Engineer: The target is a YjgF-family translation initiation inhibitor from Pseudomonadota.

Target sequence: MSDTAFCDELRDVFRQIERLLVASDAQMDDVIELQMFHVFGSDRLNLDKAGQLAAIARVRDEFFAAPYPIAVELGVATLNPDGGLVEIKAVAFSPER

Starting minibinder: VSRRRRPLTPREREALRRFRAAVREARRELREAADPDEPDAFVIRVELPTPRGATFTVPIPLAGAPGTDEEWESRDEVRVEAAD

Here is the predicted structure of the unmutated complex.
């Protein structure tokens, strides 16, 4: 997987997260925390740890403004399913509307 | 400390219904765009705490993930604030 393909898939992921939040009367601005679990140095992706984190930050900046949600970024040995590169959990707090 | 579950409010039930409908649409779009021979690169979860303390946590199936919409919905986690 190229770094371009990785970033394009990550953009699609964030678009789907936003769509799901809007369906629940929330918005991307309601996201308070992003938890990201990385398989660094995977043979699937031609990026080292620093490159993978930089690519994620670049794409994230397209969907969030500073100050960003609280970010948790951890390295893990594998994900479920096999071959996964990043798990992303978005935590949003929707004000009563 | 035991966790007690309360029923969802009508507003929470409607929000969960709309959220599940959106997940079904997203899943269809991702499966249509997928290369079924490639493992999924991303795993997605969305957690949405409500003002009354319920939390929706849903896995979003990615391209290549097997299962029906109903099977994936059975994995949804809906937590409500414990009243202890």
């Amino acid at each position: 997987m190229s770094d371009t393909a990785f970033c394009d898939e990550l953009r699609d992921v964030f678009r789907q997260i936003e769509r799901l939040l809007v369906a629940s009367d929330a918005q991307m601005d309601d996201v308070i925390e992003l938890q990201m679990f990385h398989v660094f140095g995977s043979d699937r992706l031609n990026l080292d740890k620093a490159g993978q984190l930089a690519a994620i930050a670049r794409v994230r900046d397209e969907f969030f403004a500073a100050p960003y949600p609280i970010a948790v970024e951890l390295g893990v040995a594998t994900l479920n399913p096999d071959g996964g590169l990043v798990e992303i959990k978005a935590v949003a707090f929707s004000p009563e509307r | 400390v035991s966790r007690r579950r309360r029923p969802l409010t009508p507003r929470e039930r409607e929000a969960l219904r709309r959220f599940r409908a959106a997940v079904r649409e997203a899943r269809r779009e991702l499966r249509e765009a997928a290369d079924p021979d490639e493992p999924d690169a991303f795993v997605i979860r969305v957690e949405l705490p409500t003002p009354r303390g319920a939390t929706f946590t849903v896995p979003i199936p990615l391209a290549g993930a097997p299962g029906t919409d109903e099977e994936w919905e059975s994995r949804d986690e809906v937590r409500v604030e414990a009243a202890d």

Analyst: All structures and outcomes here come from computation, not from experiment.

Engineer: What happens with binder mutations Arg18Lys and Ala41Glu? Arg18 salt-bridges target Asp25 and hydrogen-bonds to the Ala23 backbone. Ala41 touches target Met1 and pairs with the Leu85 and Val86 backbone.

Analyst: This mutant underperforms the start in silico, with no reliable binding mode. Lysine may lack arginine's reach, or glutamate may be repelled by nearby target Glu9. The start remains the working design.

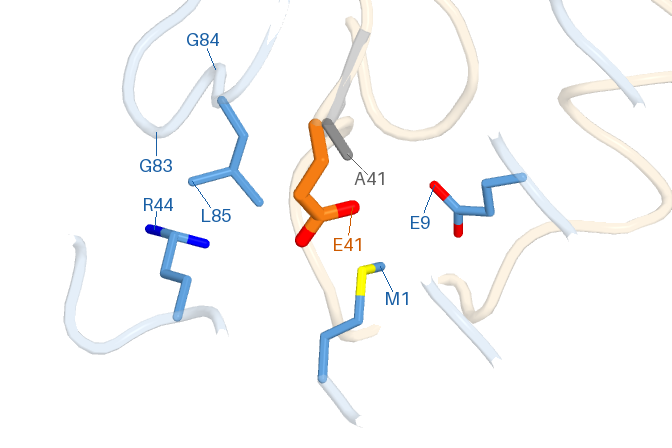
Ala41Glu near target Met1, Glu9 and Leu85, with the old side chain gray, the new one orange and target residues blue. Each close-up shows one of several predicted models, with close polar atoms joined by dashes; the discussion ignores those that don't recur across predictions.

Engineer: And Arg18Gly with Glu38Asp? Binder Glu38, in a loop, only grazes target Arg44.

Analyst: The modelled interface deteriorates, and the binder's placement becomes uncertain. Glycine cannot bridge to target Asp25 and may loosen the binder's helix, though neither mutation is tested alone.

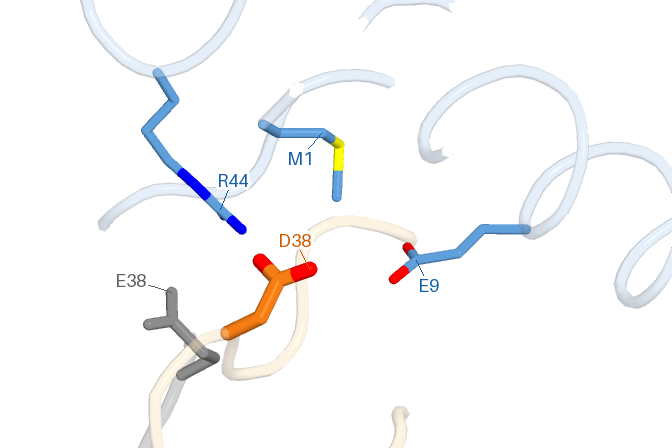
Glu38Asp, overlaid on the earlier pose, near target Met1, Glu9 and Arg44.

Engineer: What about Arg45Pro? On the binder's first strand, Arg45 salt-bridges target Glu87, touches Lys89 and makes backbone hydrogen bonds with Ile88 and Ala90.

Analyst: It underperforms in silico, and no convincing complex emerges. Proline has no backbone NH to donate, so it probably interrupts the pairing between binder and target strands.

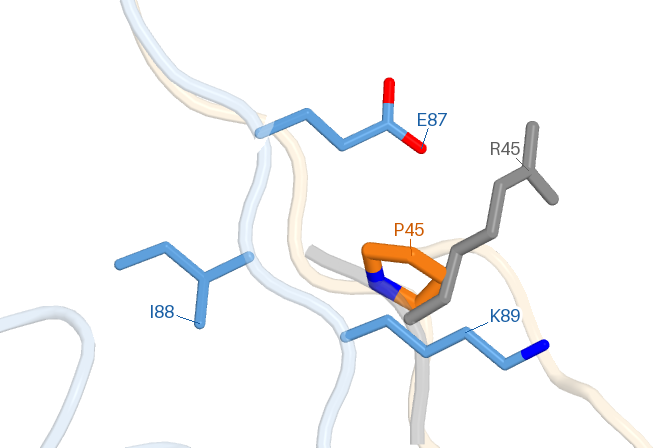
Arg45Pro beside target Glu87, Ile88 and Lys89.

Engineer: Glu29Asp shortens a helix residue that salt-bridges target Arg19. Does length matter?

Analyst: The modelled interface is essentially unchanged. Aspartate makes the same bridge, so either acid seems to serve. The working design keeps Glu29.

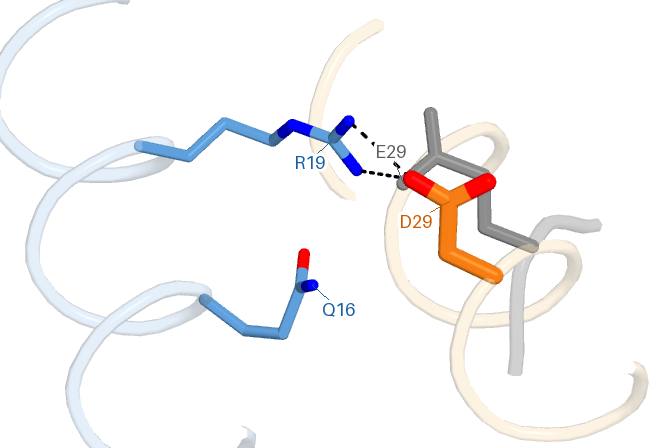
Glu29Asp beside target Gln16 and Arg19.

Engineer: Arg11Asp reverses a helix charge that pairs with target Glu96. How does it fare?

Analyst: About level in silico, and it is not kept. Asp11 has no lasting contact with the target, which suggests the bridge contributes little.

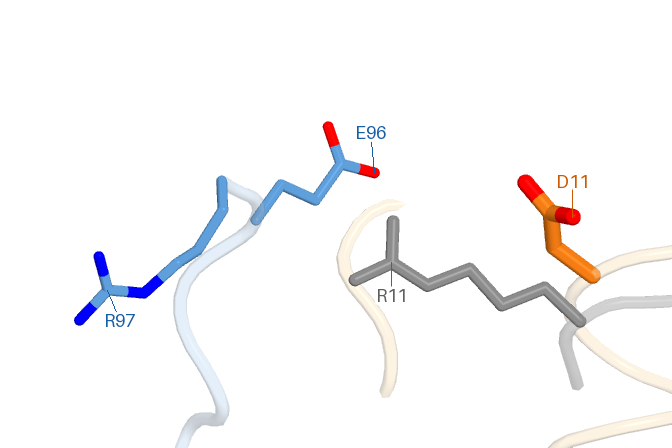
Arg11Asp near target Glu96 and Arg97.

Engineer: How about Ala26Ile with Val43Ala? On the helix, Ala26 hardly reaches target Gln16 and Arg19. On the strand, Val43 touches target Glu87 and pairs with Val86 and Ile88.

Analyst: The modelled interface improves greatly, making this the working design. Ile26 rests against target Gln16, Arg19 and Leu20, Ala43 keeps valine's contacts, and binder Leu62 meets target Pro81. Isoleucine plausibly fills a gap between the helices, but the mutations' contributions cannot be separated.

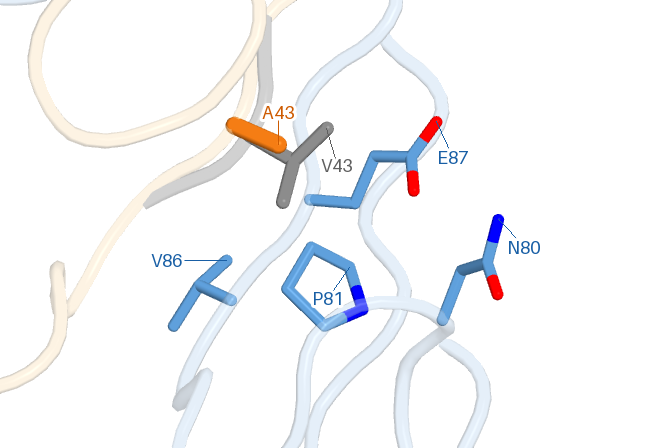
Val43Ala near target Pro81, Val86 and Glu87.

Engineer: From there, what do Phe19Gln and Ala43Gly do? Binder Phe19 lies against target Leu20, and binder Ala43 against target Glu87.

Analyst: The mutant underperforms in silico. Gln19 trades target Leu20 for a hydrogen bond to Ser24, while Gly43 stays paired but leaves target Glu87. Lost aromatic packing or a floppier strand may outweigh new contacts from binder Val46 and Leu48 to target Leu20 and Leu21.

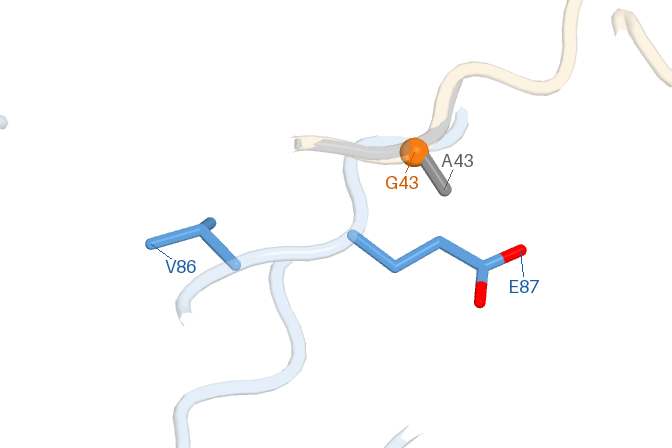
Ala43Gly beside target Val86 and Glu87.

Engineer: And Val46Asp with Pro51Thr? Strand residue Val46 lightly brushes target Ile17, Leu20, Leu21 and Ala90. Loop residue Pro51 sits against target Pro95 and Glu96.

Analyst: The modelled interface deteriorates sharply, leaving no dependable pose. Burying a charge among those nonpolar residues is a likely cause, though losing the proline may contribute.

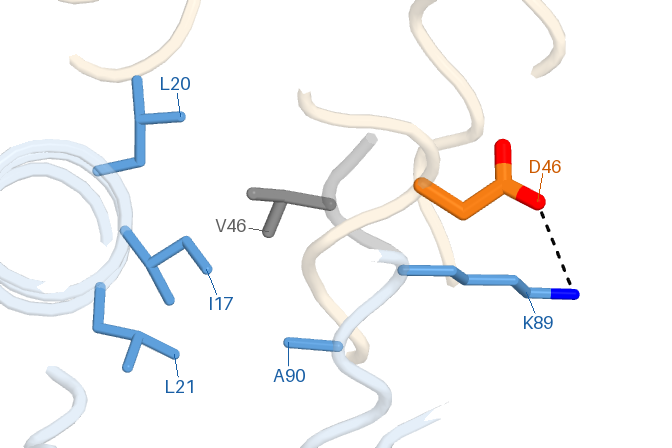
Val46Asp among target Ile17, Leu20, Leu21 and Ala90.

Engineer: What of Glu25Met with Glu47Pro? Helix residue Glu25 salt-bridges target Arg19. Strand residue Glu47 bridges target Lys89, touches Val91 and pairs with Ala90 and Ala92.

Analyst: In silico, it underperforms. Both salt bridges vanish, Pro47 merely touches target Lys89, and binder Leu48 leaves target Ala92. Proline loses the backbone bonds too, which probably accounts for part of the decline.

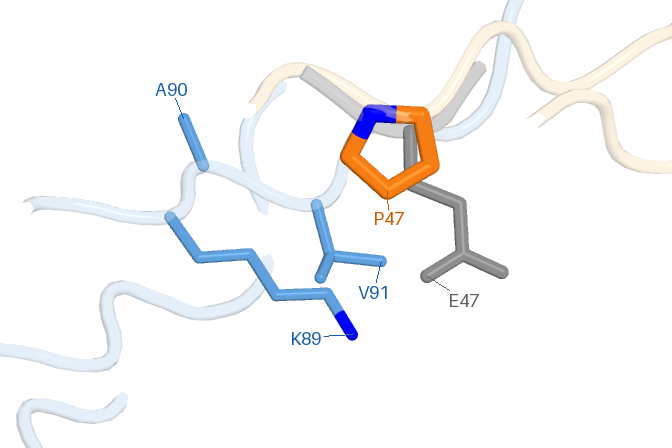
Glu47Pro beside target Lys89, Ala90 and Val91.

Engineer: Val46Asn puts a neutral amide where valine skims the nonpolar patch around target Leu20. What follows?

Analyst: It underperforms by a wide margin in silico, and the binder cannot be placed with confidence. Together with the aspartate mutant, this suggests the position needs a nonpolar, strand-favoring residue, however light its contacts look.

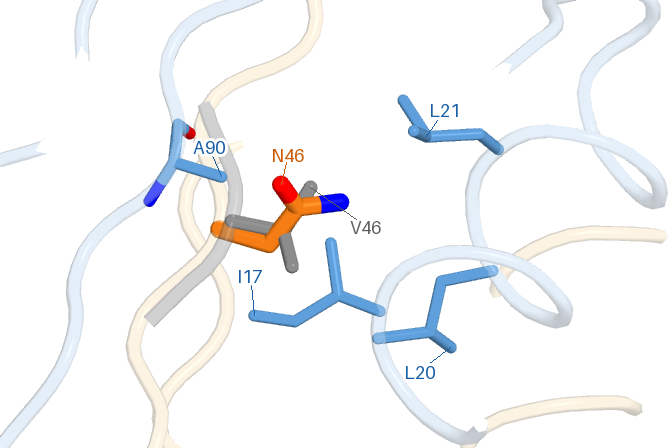
Val46Asn among target Ile17, Leu20, Leu21 and Ala90.

Engineer: How do Phe42Arg and Leu48Ser fare? At one end of the strand, Phe42 nestles among target Phe6, Glu9, Leu10, Val13 and Val86. Toward the other, Leu48 touches target Ala92.

Analyst: The modelled interface deteriorates severely, with no trustworthy arrangement of the chains. Both mutations replace hydrophobic side chains with polar ones, and arginine probably suits that largely nonpolar pocket poorly.

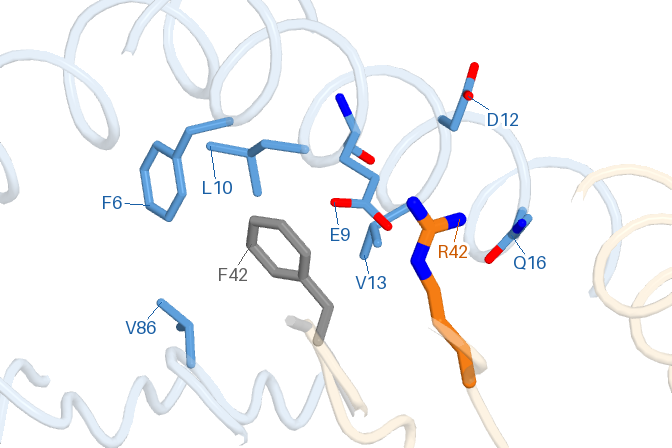
Phe42Arg, overlaid on the earlier pose, among target Phe6, Glu9, Leu10 and Val13.

Engineer: And Asp40Gly? This loop residue hydrogen-bonds to target Arg44 through its backbone.

Analyst: It outperforms the working design in silico and takes its place. The bond survives, the backbones of binder Ala41 and Phe42 now bond to target Glu9, and Phe42 reaches target Ile56. Some contacts go, including binder Arg45's bridge to target Glu87. Glycine may let the loop settle closer while removing a negative charge near Glu9.

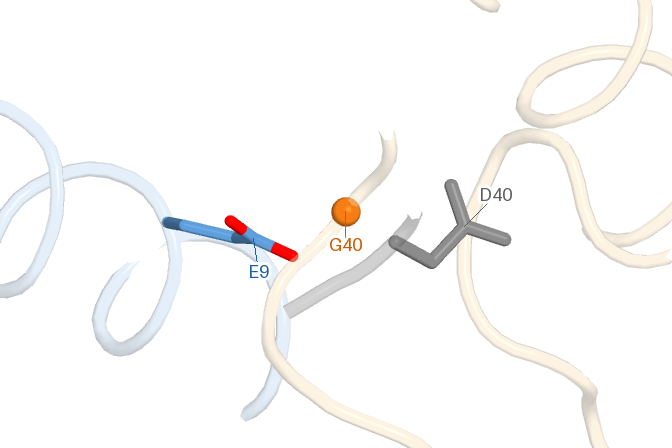
Asp40Gly near target Glu9.

Engineer: What about Glu38Pro with Pro66Trp, both in loops? Glu38 scarcely meets target Met1 and Arg44, while Pro66 rests on target Pro81.

Analyst: Here the modelled interface deteriorates. Neither new residue holds a contact, and binder Phe42 loses target Ile56. Proline may constrain its loop, or tryptophan may be too bulky for the old site.

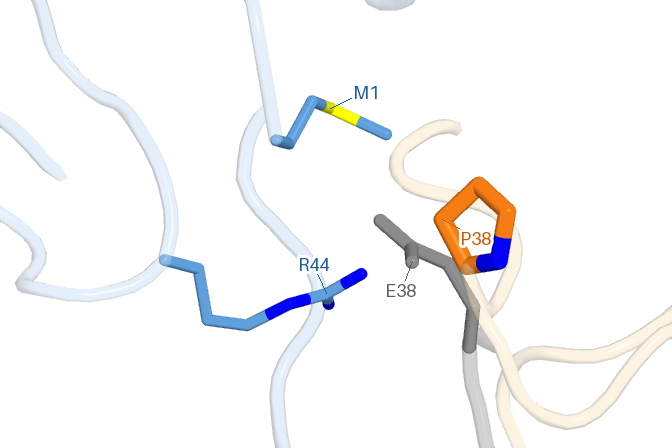
Glu38Pro near target Met1 and Arg44.

Engineer: Glu29Arg and Phe42Gln change the partner of target Arg19 and the ring in the pocket by target Phe6. What is the result?

Analyst: The mutant underperforms heavily in silico and has no well-defined pose. Arg29 would face a like charge, and glutamine probably cannot replace the ring's hydrophobic packing. Either could be responsible.

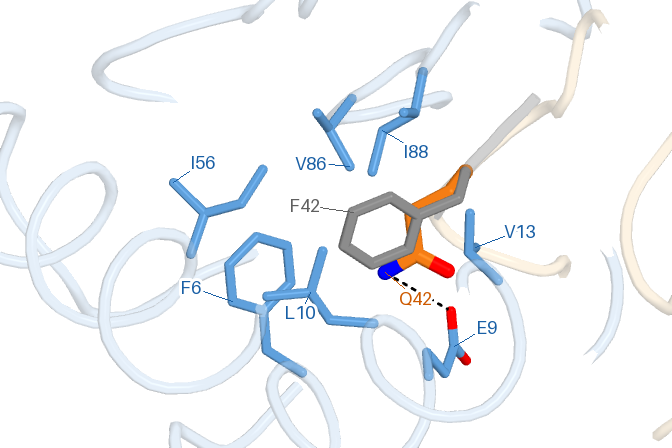
Phe42Gln among target Phe6, Leu10, Val13, Ile56 and Ile88.

Engineer: Val23Ala trims a helix residue that touches target Leu20. What does that do?

Analyst: The modelled interface improves markedly, and this becomes the working design. Ala23 hardly meets Leu20, but binder Ala22 now does, and binder Ala15 and Phe19 engage target Ser24. Contacts with target Ser94 are lost. The smaller side chain seems to let the helix seat more snugly.

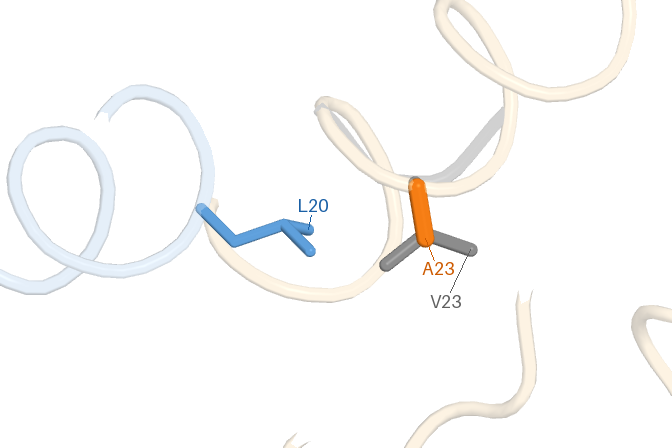
Val23Ala beside target Leu20.

Engineer: And Phe42Arg with Pro51Tyr? Phe42 still fills its pocket, and Pro51 lies against target Pro95 and Glu96.

Analyst: This pair greatly underperforms in silico. Arg42 salt-bridges target Glu9 but loses target Phe6, Leu10, Ile56 and Ile88, while Tyr51 keeps only target Glu96. The bridge apparently cannot make up for the lost packing.

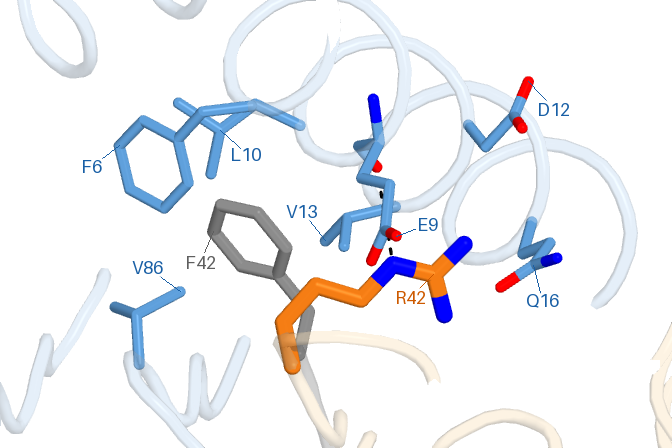
Phe42Arg among target Phe6, Glu9, Val13 and Val86.

Engineer: Leu30Phe enlarges a helix residue that just grazes target Gln16. Any effect?

Analyst: The modelled interface holds steady, so Leu30 stays. The ring does lie against Gln16, but contact with that polar side chain seems to add little.

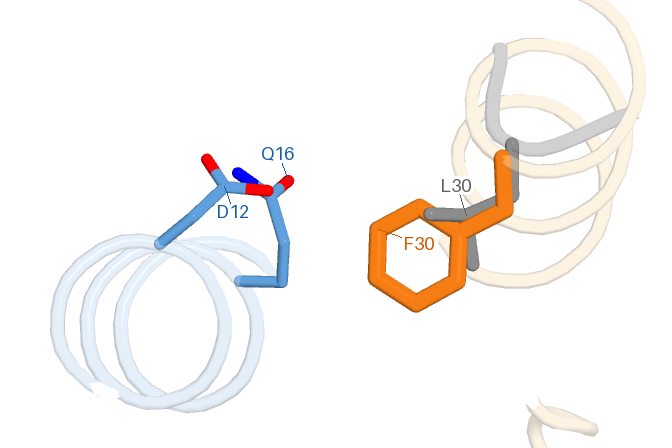
Leu30Phe near target Asp12 and Gln16.

Engineer: What about Phe42Ile in the pocket, together with Ile60Arg? Ile60, on the binder's second strand, now only brushes target Leu20.

Analyst: The modelled interface deteriorates steeply. Ile42 keeps most pocket contacts but misses target Ile56, Arg60 hydrogen-bonds to target Gln16, and binder Ala65 and Pro66 leave target Pro81. An underfilled pocket or a charge near Leu20 could explain it.

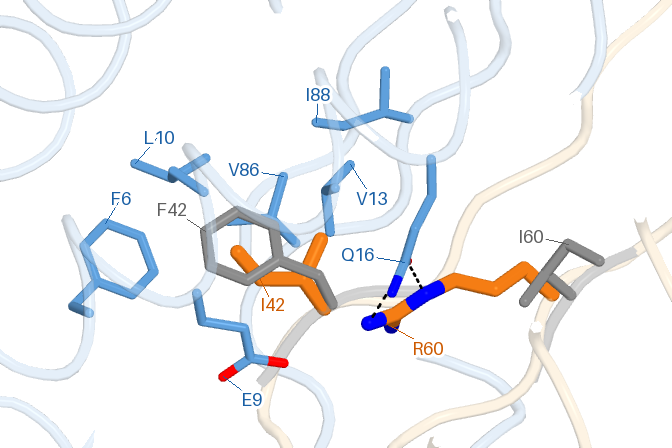
Phe42Ile and Ile60Arg with target Phe6, Val13, Gln16 and Ile88.

Engineer: And Ile44Gln, where the first strand touches target Val13?

Analyst: It performs about the same in silico and is not adopted. Gln44 keeps that contact and hydrogen-bonds to target Gln16, which may offset its polarity.

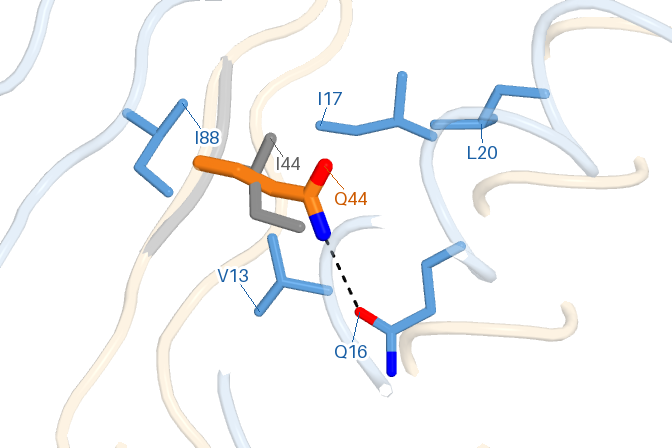
Ile44Gln beside target Val13 and Gln16.

Engineer: Which design ranks highest overall?

Analyst: The one carrying Val23Ala, Ala26Ile, Asp40Gly and Val43Ala, which far outperforms the start in silico.

Its sequence: VSRRRRPLTPREREALRRFRAAAREIRRELREAADPDEPGAFAIRVELPTPRGATFTVPIPLAGAPGTDEEWESRDEVRVEAAD

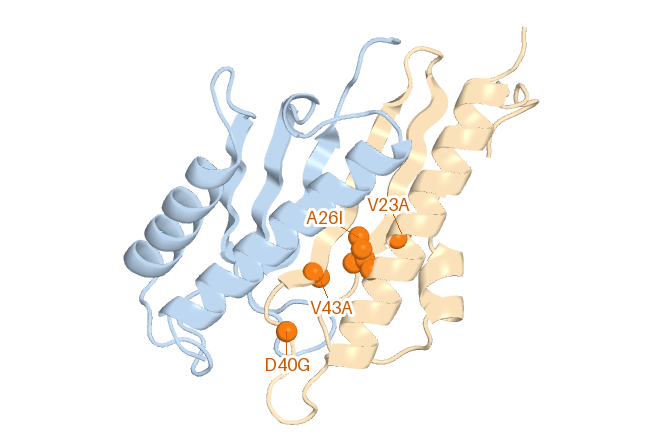
The whole final complex, with the target pale blue, the binder pale orange and side chains that differ from the start as orange spheres.

Engineer: So what does this target want from a binder?

Analyst: The predictions favor a strand whose backbone, at binder positions 41, 43, 45 and 47, pairs with the target from Leu85 to Ala92. They favor phenylalanine at 42 for the pocket around target Phe6, Leu10 and Ile56, although every replacement comes with a second mutation. They also prefer nonpolar valine at 46 and flexible glycine at 40.

On the binder's helix, they favor a close fit around target Leu20: small at 23, and probably larger and hydrophobic at 19 and 26. Binder Arg18 and an acid at 29 complement target Asp25 and Arg19, while binder positions 11, 30 and 44 tolerate the changes tried. They weigh against proline at the paired strand positions and against polar or charged side chains at 42 and 46, even when a new salt bridge forms.